# A nanobody against a MerR family regulator

A glutamate on a target helix faces two binder arginines at this site on a MerR family transcriptional regulator from a Gammaproteobacteria bacterium. All structures and effects on binding here are computed estimates, untested by experiment.

Target: MASTPKQTLTGLILDDNCLFTLDEMSKACAVRIEFIIELVDEGIVEPMQRQRKQSQWSFTGRSMLRVRKARRLQQDLGINLAGIALVLDMLEENERLRERLSRLL

Starting nanobody: QVKLQESGGGLVQPGGSLRLSCASSVPISRFSRSGWYRQAPGKQRELVAGIRDDGDTQYADSVKGRFTISRDDAKNTVFLQMNSLTTEDTAVYYCNAIVISPGDVDQYWGQGTQVTVSS

Numbering is sequential along each chain. Binder R33 (CDR1) and R52 (CDR2) form salt bridges with that glutamate, E24, while CDR3 lies against target F20, K27 and A28. Each candidate makes substitutions in the baseline, the best binder so far.

## The CDR3 loop

What do S101→R, G103→V and Y108→N together do to predicted affinity?

Prediction: It falls sharply. Binder G103 made a backbone hydrogen bond with target K27, S101 grazed K27 and A28, and Y108 had no stable contact. The candidate finds no reliable pose, so no single substitution can be blamed.

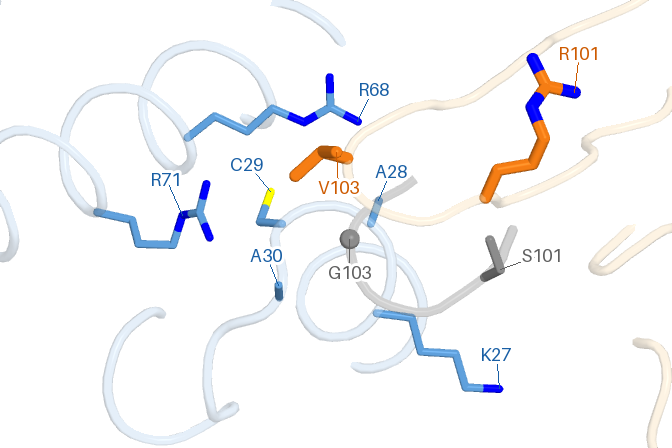
G103→V and S101→R near target K27, A28 and R68, with old side chains gray, new ones orange and target residues blue. Dashes in these pictures mark polar contacts in a single prediction; the text counts only contacts that most of the models share.

Were the binder to carry D104→N, how would it fare?

Prediction: Likely on par with the baseline. The pose shifts, but the backbone hydrogen bond to target A28 survives, apparently needing no side-chain charge.

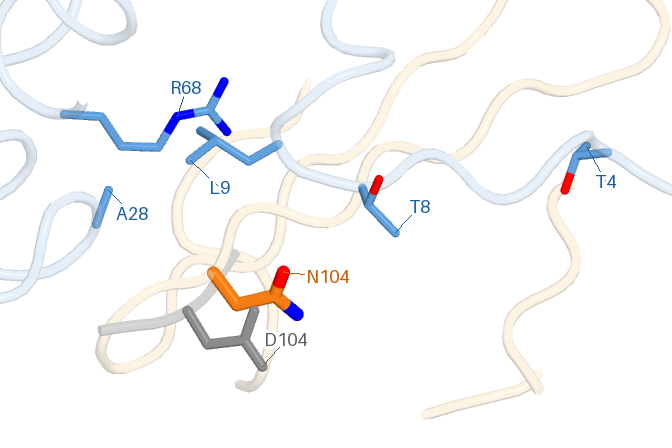
D104→N near target A28 and R68.

## Contacts around target residues 17 to 24

Do R33→Q, S34→M, Q58→R and D106→S improve modeled recognition?

Prediction: Yes, and this becomes the baseline. Binder Q33 keeps the hydrogen bond to target L19's backbone and trades the E24 salt bridge for a hydrogen bond. In CDR2, Q58 only brushed target N17, whereas the longer R58 bonds to its backbone and rests against L19. Positions 34 and 106 make no stable contact before or after. The credit cannot be divided.

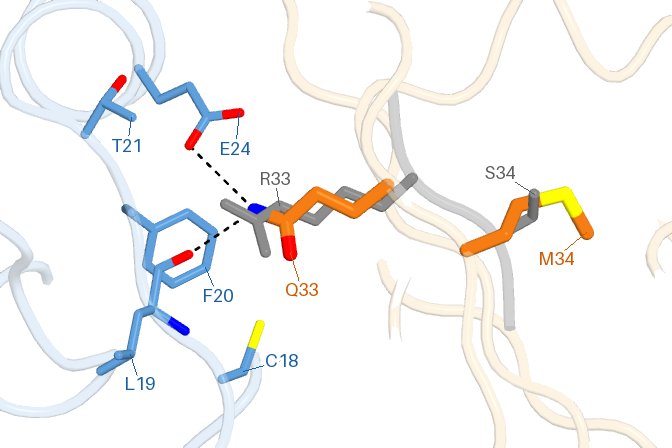
R33→Q and S34→M near target L19 and E24.

True or false: with I98→V, predicted binding falls below the baseline.

Prediction: False; it is about as good. The shorter CDR3 side chain gives up packing against target C18 and merely grazes F20, suggesting that the C18 contact contributes little.

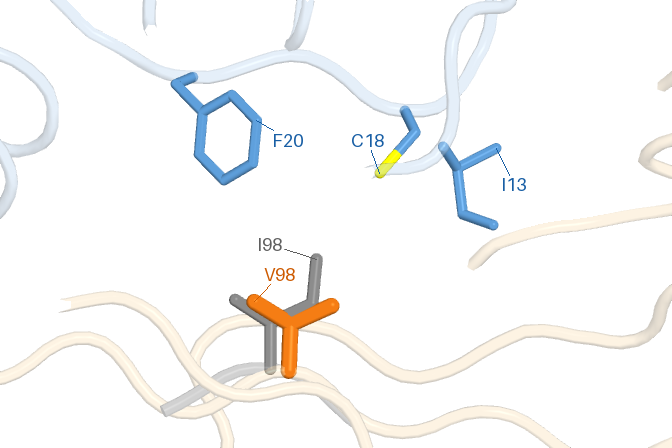
I98→V near target C18 and F20.

Does the R58→D candidate lose or gain computed affinity?

Prediction: Neither. Aspartate loses the contacts with target N17 and L19, so these probably do not explain the earlier gain alone. The baseline keeps R58.

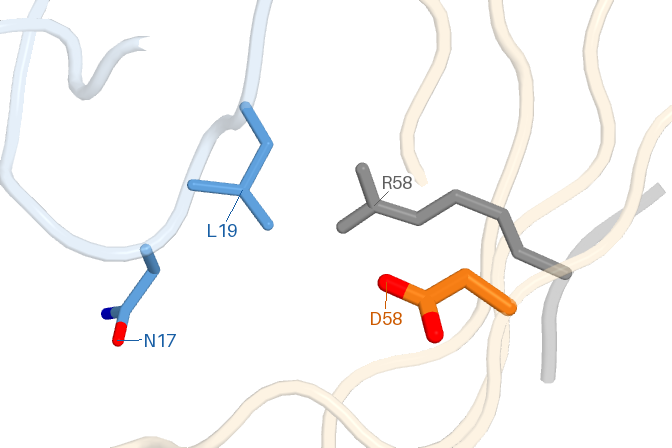
R58→D near target N17 and L19.

## Along the helix bearing target E24 and K27

Does G103→R weaken or strengthen modeled binding?

Prediction: It weakens it. Binder G103's backbone bonded to target K27 and, in this baseline, R68. Arginine loses both, and binder D104 loses its bond to A28. A long, positive side chain may be unwelcome among these basic residues.

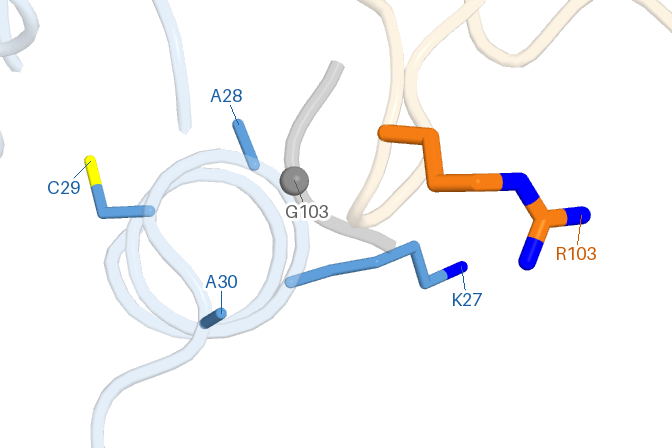
G103→R near target K27, A28 and A30.

How does I100→N affect predicted affinity?

Prediction: It drops steeply. Binder I100 packed against target F20, E24, K27 and A28. Asparagine hydrogen-bonds with E24's backbone and K27 but packs only against K27, while binder Q33 loses its E24 bond. Polar bonds seem a poor replacement for nonpolar packing here.

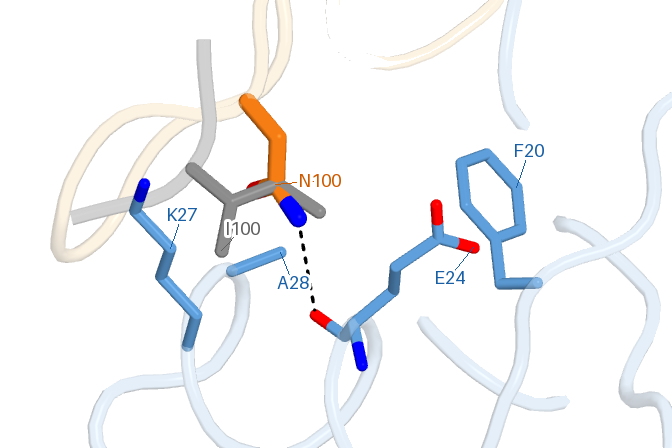
I100→N among target F20, E24, K27 and A28.

How would a binder carrying I100→D compare?

Prediction: Likely far worse. No dependable pose emerges. Burying a carboxylate in isoleucine's place, beside the negative target E24, is probably costly.

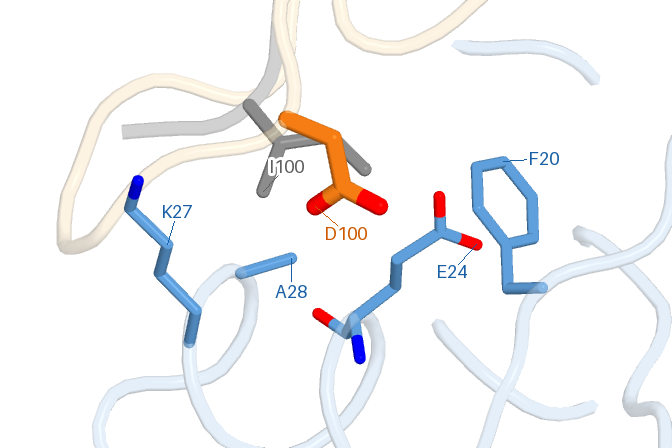
I100→D, overlaid on the baseline pose, among target F20, E24, K27 and A28.

Is predicted recognition improved by R52→L, S101→I and D104→V?

Prediction: No, it worsens greatly. The model cannot place this candidate confidently. Leucine cannot reproduce binder R52's salt bridge with target E24 or its hydrogen bond to L19's backbone. That is a plausible cause, though the CDR3 substitutions beside target K27 and A28 may contribute.

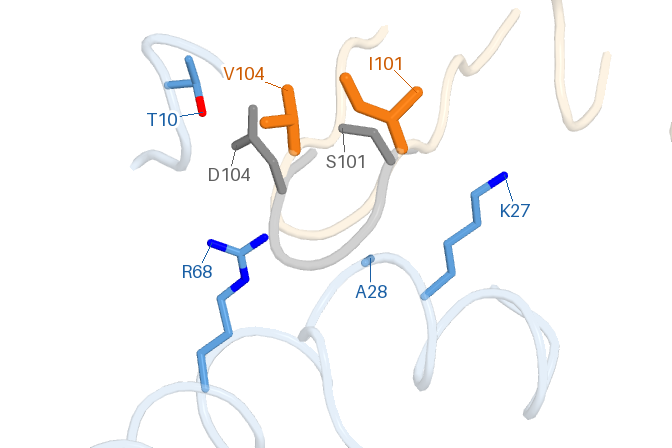
D104→V and S101→I near target K27, A28 and R68.

True or false: S32→T, I100→F and S106→Y leave predicted binding below the baseline.

Prediction: True, far below. No convincing complex forms. Binder S32 only skimmed target E24 and S106 had no stable partner. Phenylalanine may overfill the space I100 occupied, but it is not tested alone.

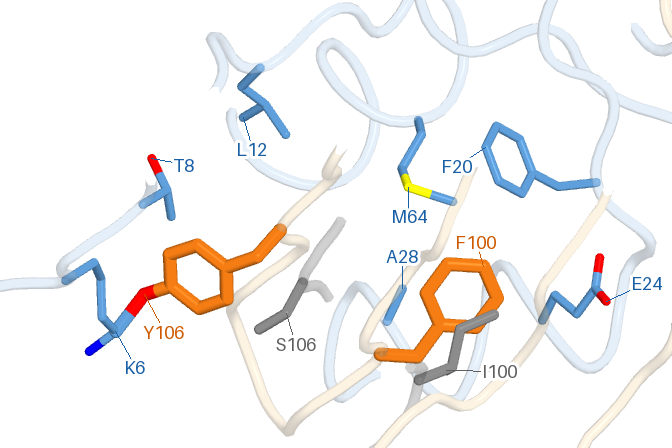
I100→F and S106→Y with target L12, F20, E24 and A28.

Is computed affinity lost or gained with I100→V?

Prediction: It is gained, giving a new baseline. Valine packs against the same target residues, F20, E24, K27 and A28, and binder V105 now reaches F20 too, although Q33 loses its E24 bond. A smaller nonpolar side chain may let the loop settle more snugly.

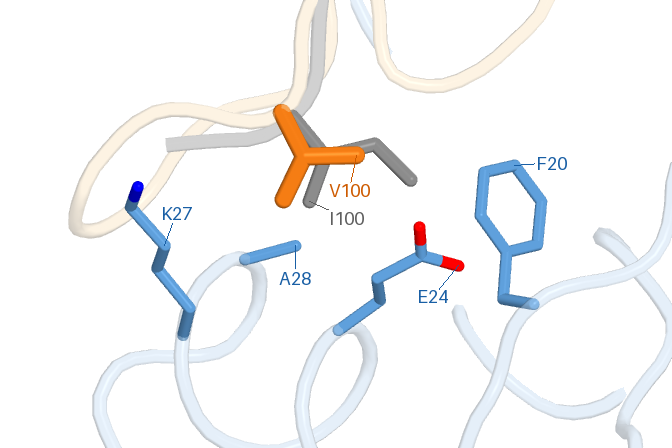
I100→V among target F20, E24, K27 and A28, with the old binder overlaid on the new pose.

## The CDR3 tip and its flanks

Do P102→W, G103→N and Q107→E weaken or strengthen modeled binding?

Prediction: They strengthen it, and all are carried forward. Binder W102 extends proline's packing on target K27 to A30. N103 retains glycine's backbone bonds, packs against A30 and adds hydrogen bonds to target R68 and R71, whose side chains are good donors. E107 packs against target I13, which Q107 only grazed. The pose shifts, and binder V105 gains target L9. No substitution is isolated here.

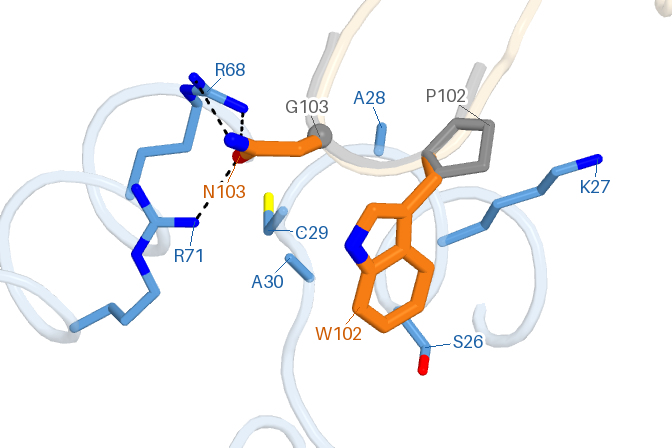
G103→N and P102→W near target K27, A30, R68 and R71.

What effect do S101→V, N103→D and D104→N have on predicted affinity?

Prediction: None discernible. Binder D103 turns the hydrogen bonds with target R68 and R71 into salt bridges, positions 101 and 104 keep their contacts, and framework Y37 meets target N17. Charge pairing brings no evident advantage in this combination.

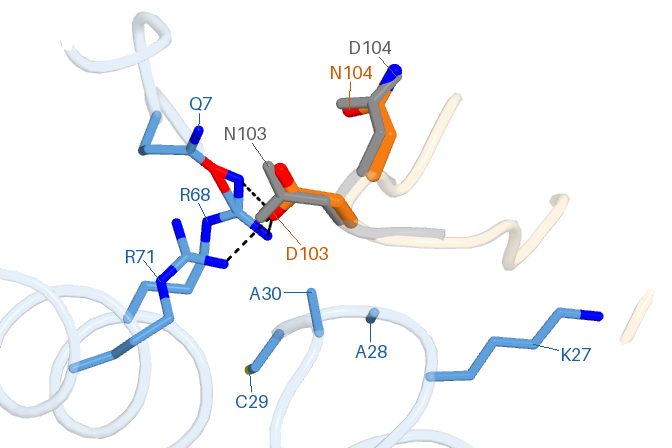
N103→D and D104→N near target A28, R68 and R71.

With R52→K, D104→M, S106→R and Y108→F, how would the binder fare?

Prediction: Likely much worse. There is no trustworthy pose. Lysine keeps the charge but may not bridge target E24 and L19 as arginine does. The other substitutions cloud that inference: binder D104 bonded to target A28, S106 brushed Q7, and Y108 had no stable contact.

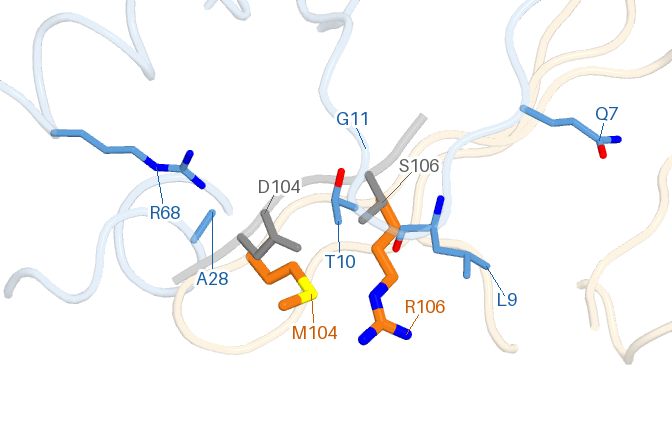
D104→M and S106→R near target Q7, A28 and R68.

Do S32→N, S101→V and N103→D confer better modeled recognition?

Prediction: No, it is far poorer. The candidate cannot be placed reliably. The latter two substitutions were tolerated alongside D104→N, so suspicion falls on binder position 32, at the edge of target E24. Alternatively, D104→N may have offset the charge added at 103.

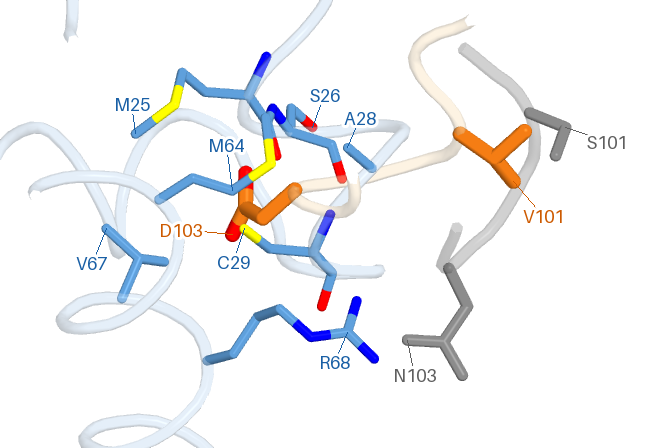
N103→D and S101→V, overlaid on the baseline pose, near target A28, M64 and R68.

True or false: D104→N alone lowers this baseline's predicted affinity.

Prediction: False; it binds about as well. Again the hydrogen bond to target A28 runs through the backbone and persists.

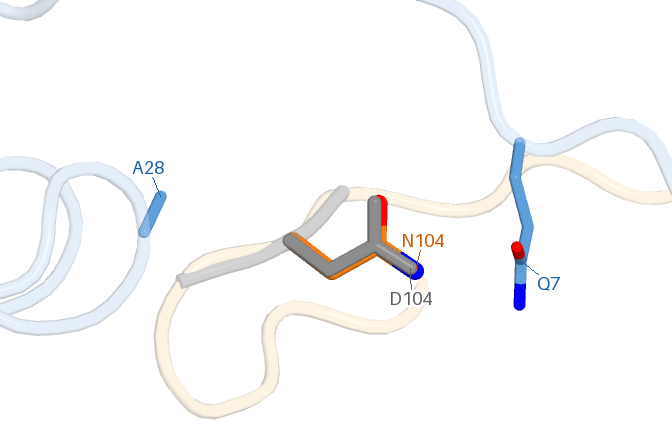
D104→N near target Q7 and A28.

Does E107→Q lose or gain computed affinity?

Prediction: Neither. Glutamine trades packing on target I13 for packing on L12 and hydrogen bonds with Q7, while binder Y108 meets target K6. The arrangements seem interchangeable, and the baseline keeps E107.

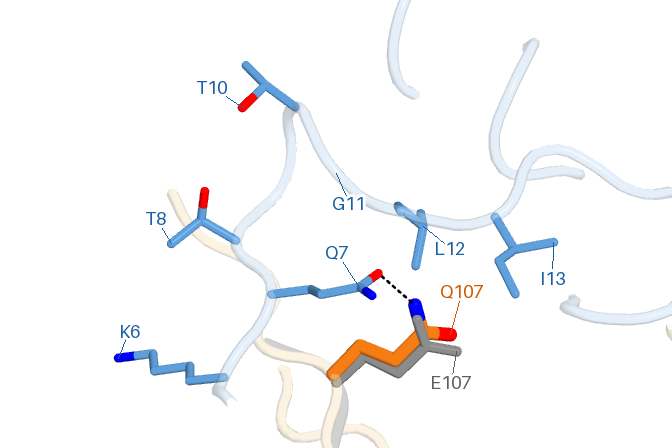
E107→Q near target Q7, L12 and I13.

Do S101→T, W102→P, N103→G and E107→Q weaken or strengthen modeled binding?

Prediction: They weaken it. Binder positions 102 and 103 lose their packing on target A30 and their side-chain bonds to R68 and R71. Q107 again meets target Q7 and L12. Since E107→Q alone was neutral and T101, like serine, only skims target K27 and A28, the loss probably comes from 102, 103 or both.

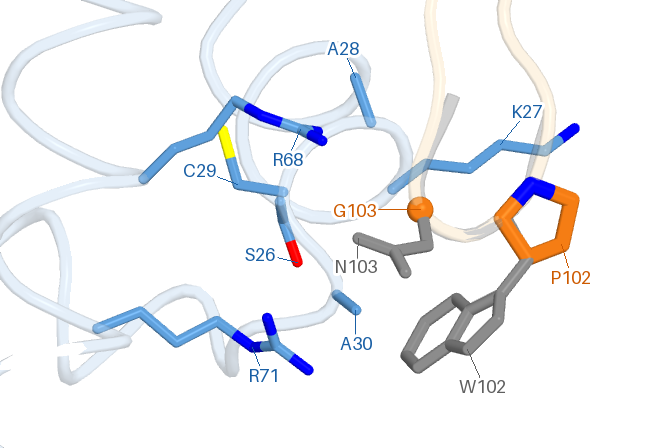
N103→G and W102→P near target K27, A30, R68 and R71.

## What the target wants

The best design carries R33→Q, S34→M, Q58→R, I100→V, P102→W, G103→N, D106→S and Q107→E. It is predicted to bind far better than the start, with moderate confidence in the interface.

Final nanobody: QVKLQESGGGLVQPGGSLRLSCASSVPISRFSQMGWYRQAPGKQRELVAGIRDDGDTRYADSVKGRFTISRDDAKNTVFLQMNSLTTEDTAVYYCNAIVVSWNDVSEYWGQGTQVTVSS

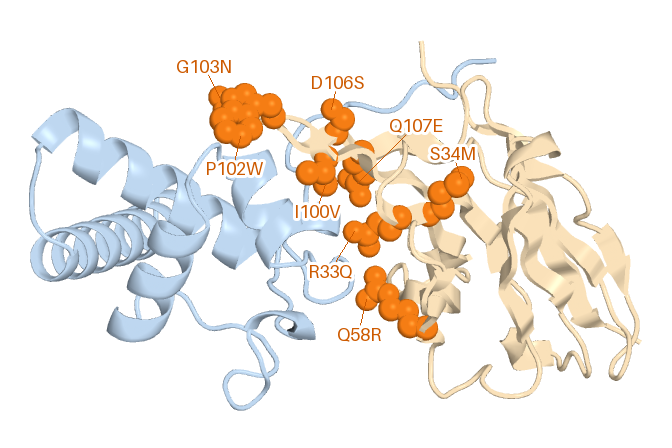
The final complex, with the target pale blue, the binder pale orange and side chains differing from the start as orange spheres.

The predictions favor a small, branched, nonpolar residue at binder position 100, ideally valine, against target F20, E24, K27 and A28, with binder V105 covering L9, F20 and M64. They favor W102 paired with a compact hydrogen-bond acceptor at 103, reaching target A30, R68 and R71, and intact CDR3 backbone bonds to K27 and A28. Binder R52, bridging target E24 and L19, looks worth keeping, as does S32, though neither was changed alone.

Binder positions 58, 98, 104 and 107 tolerate the single substitutions tried. The models argue against asparagine or aspartate at 100, arginine at 103 and, less certainly, an aromatic ring at 100.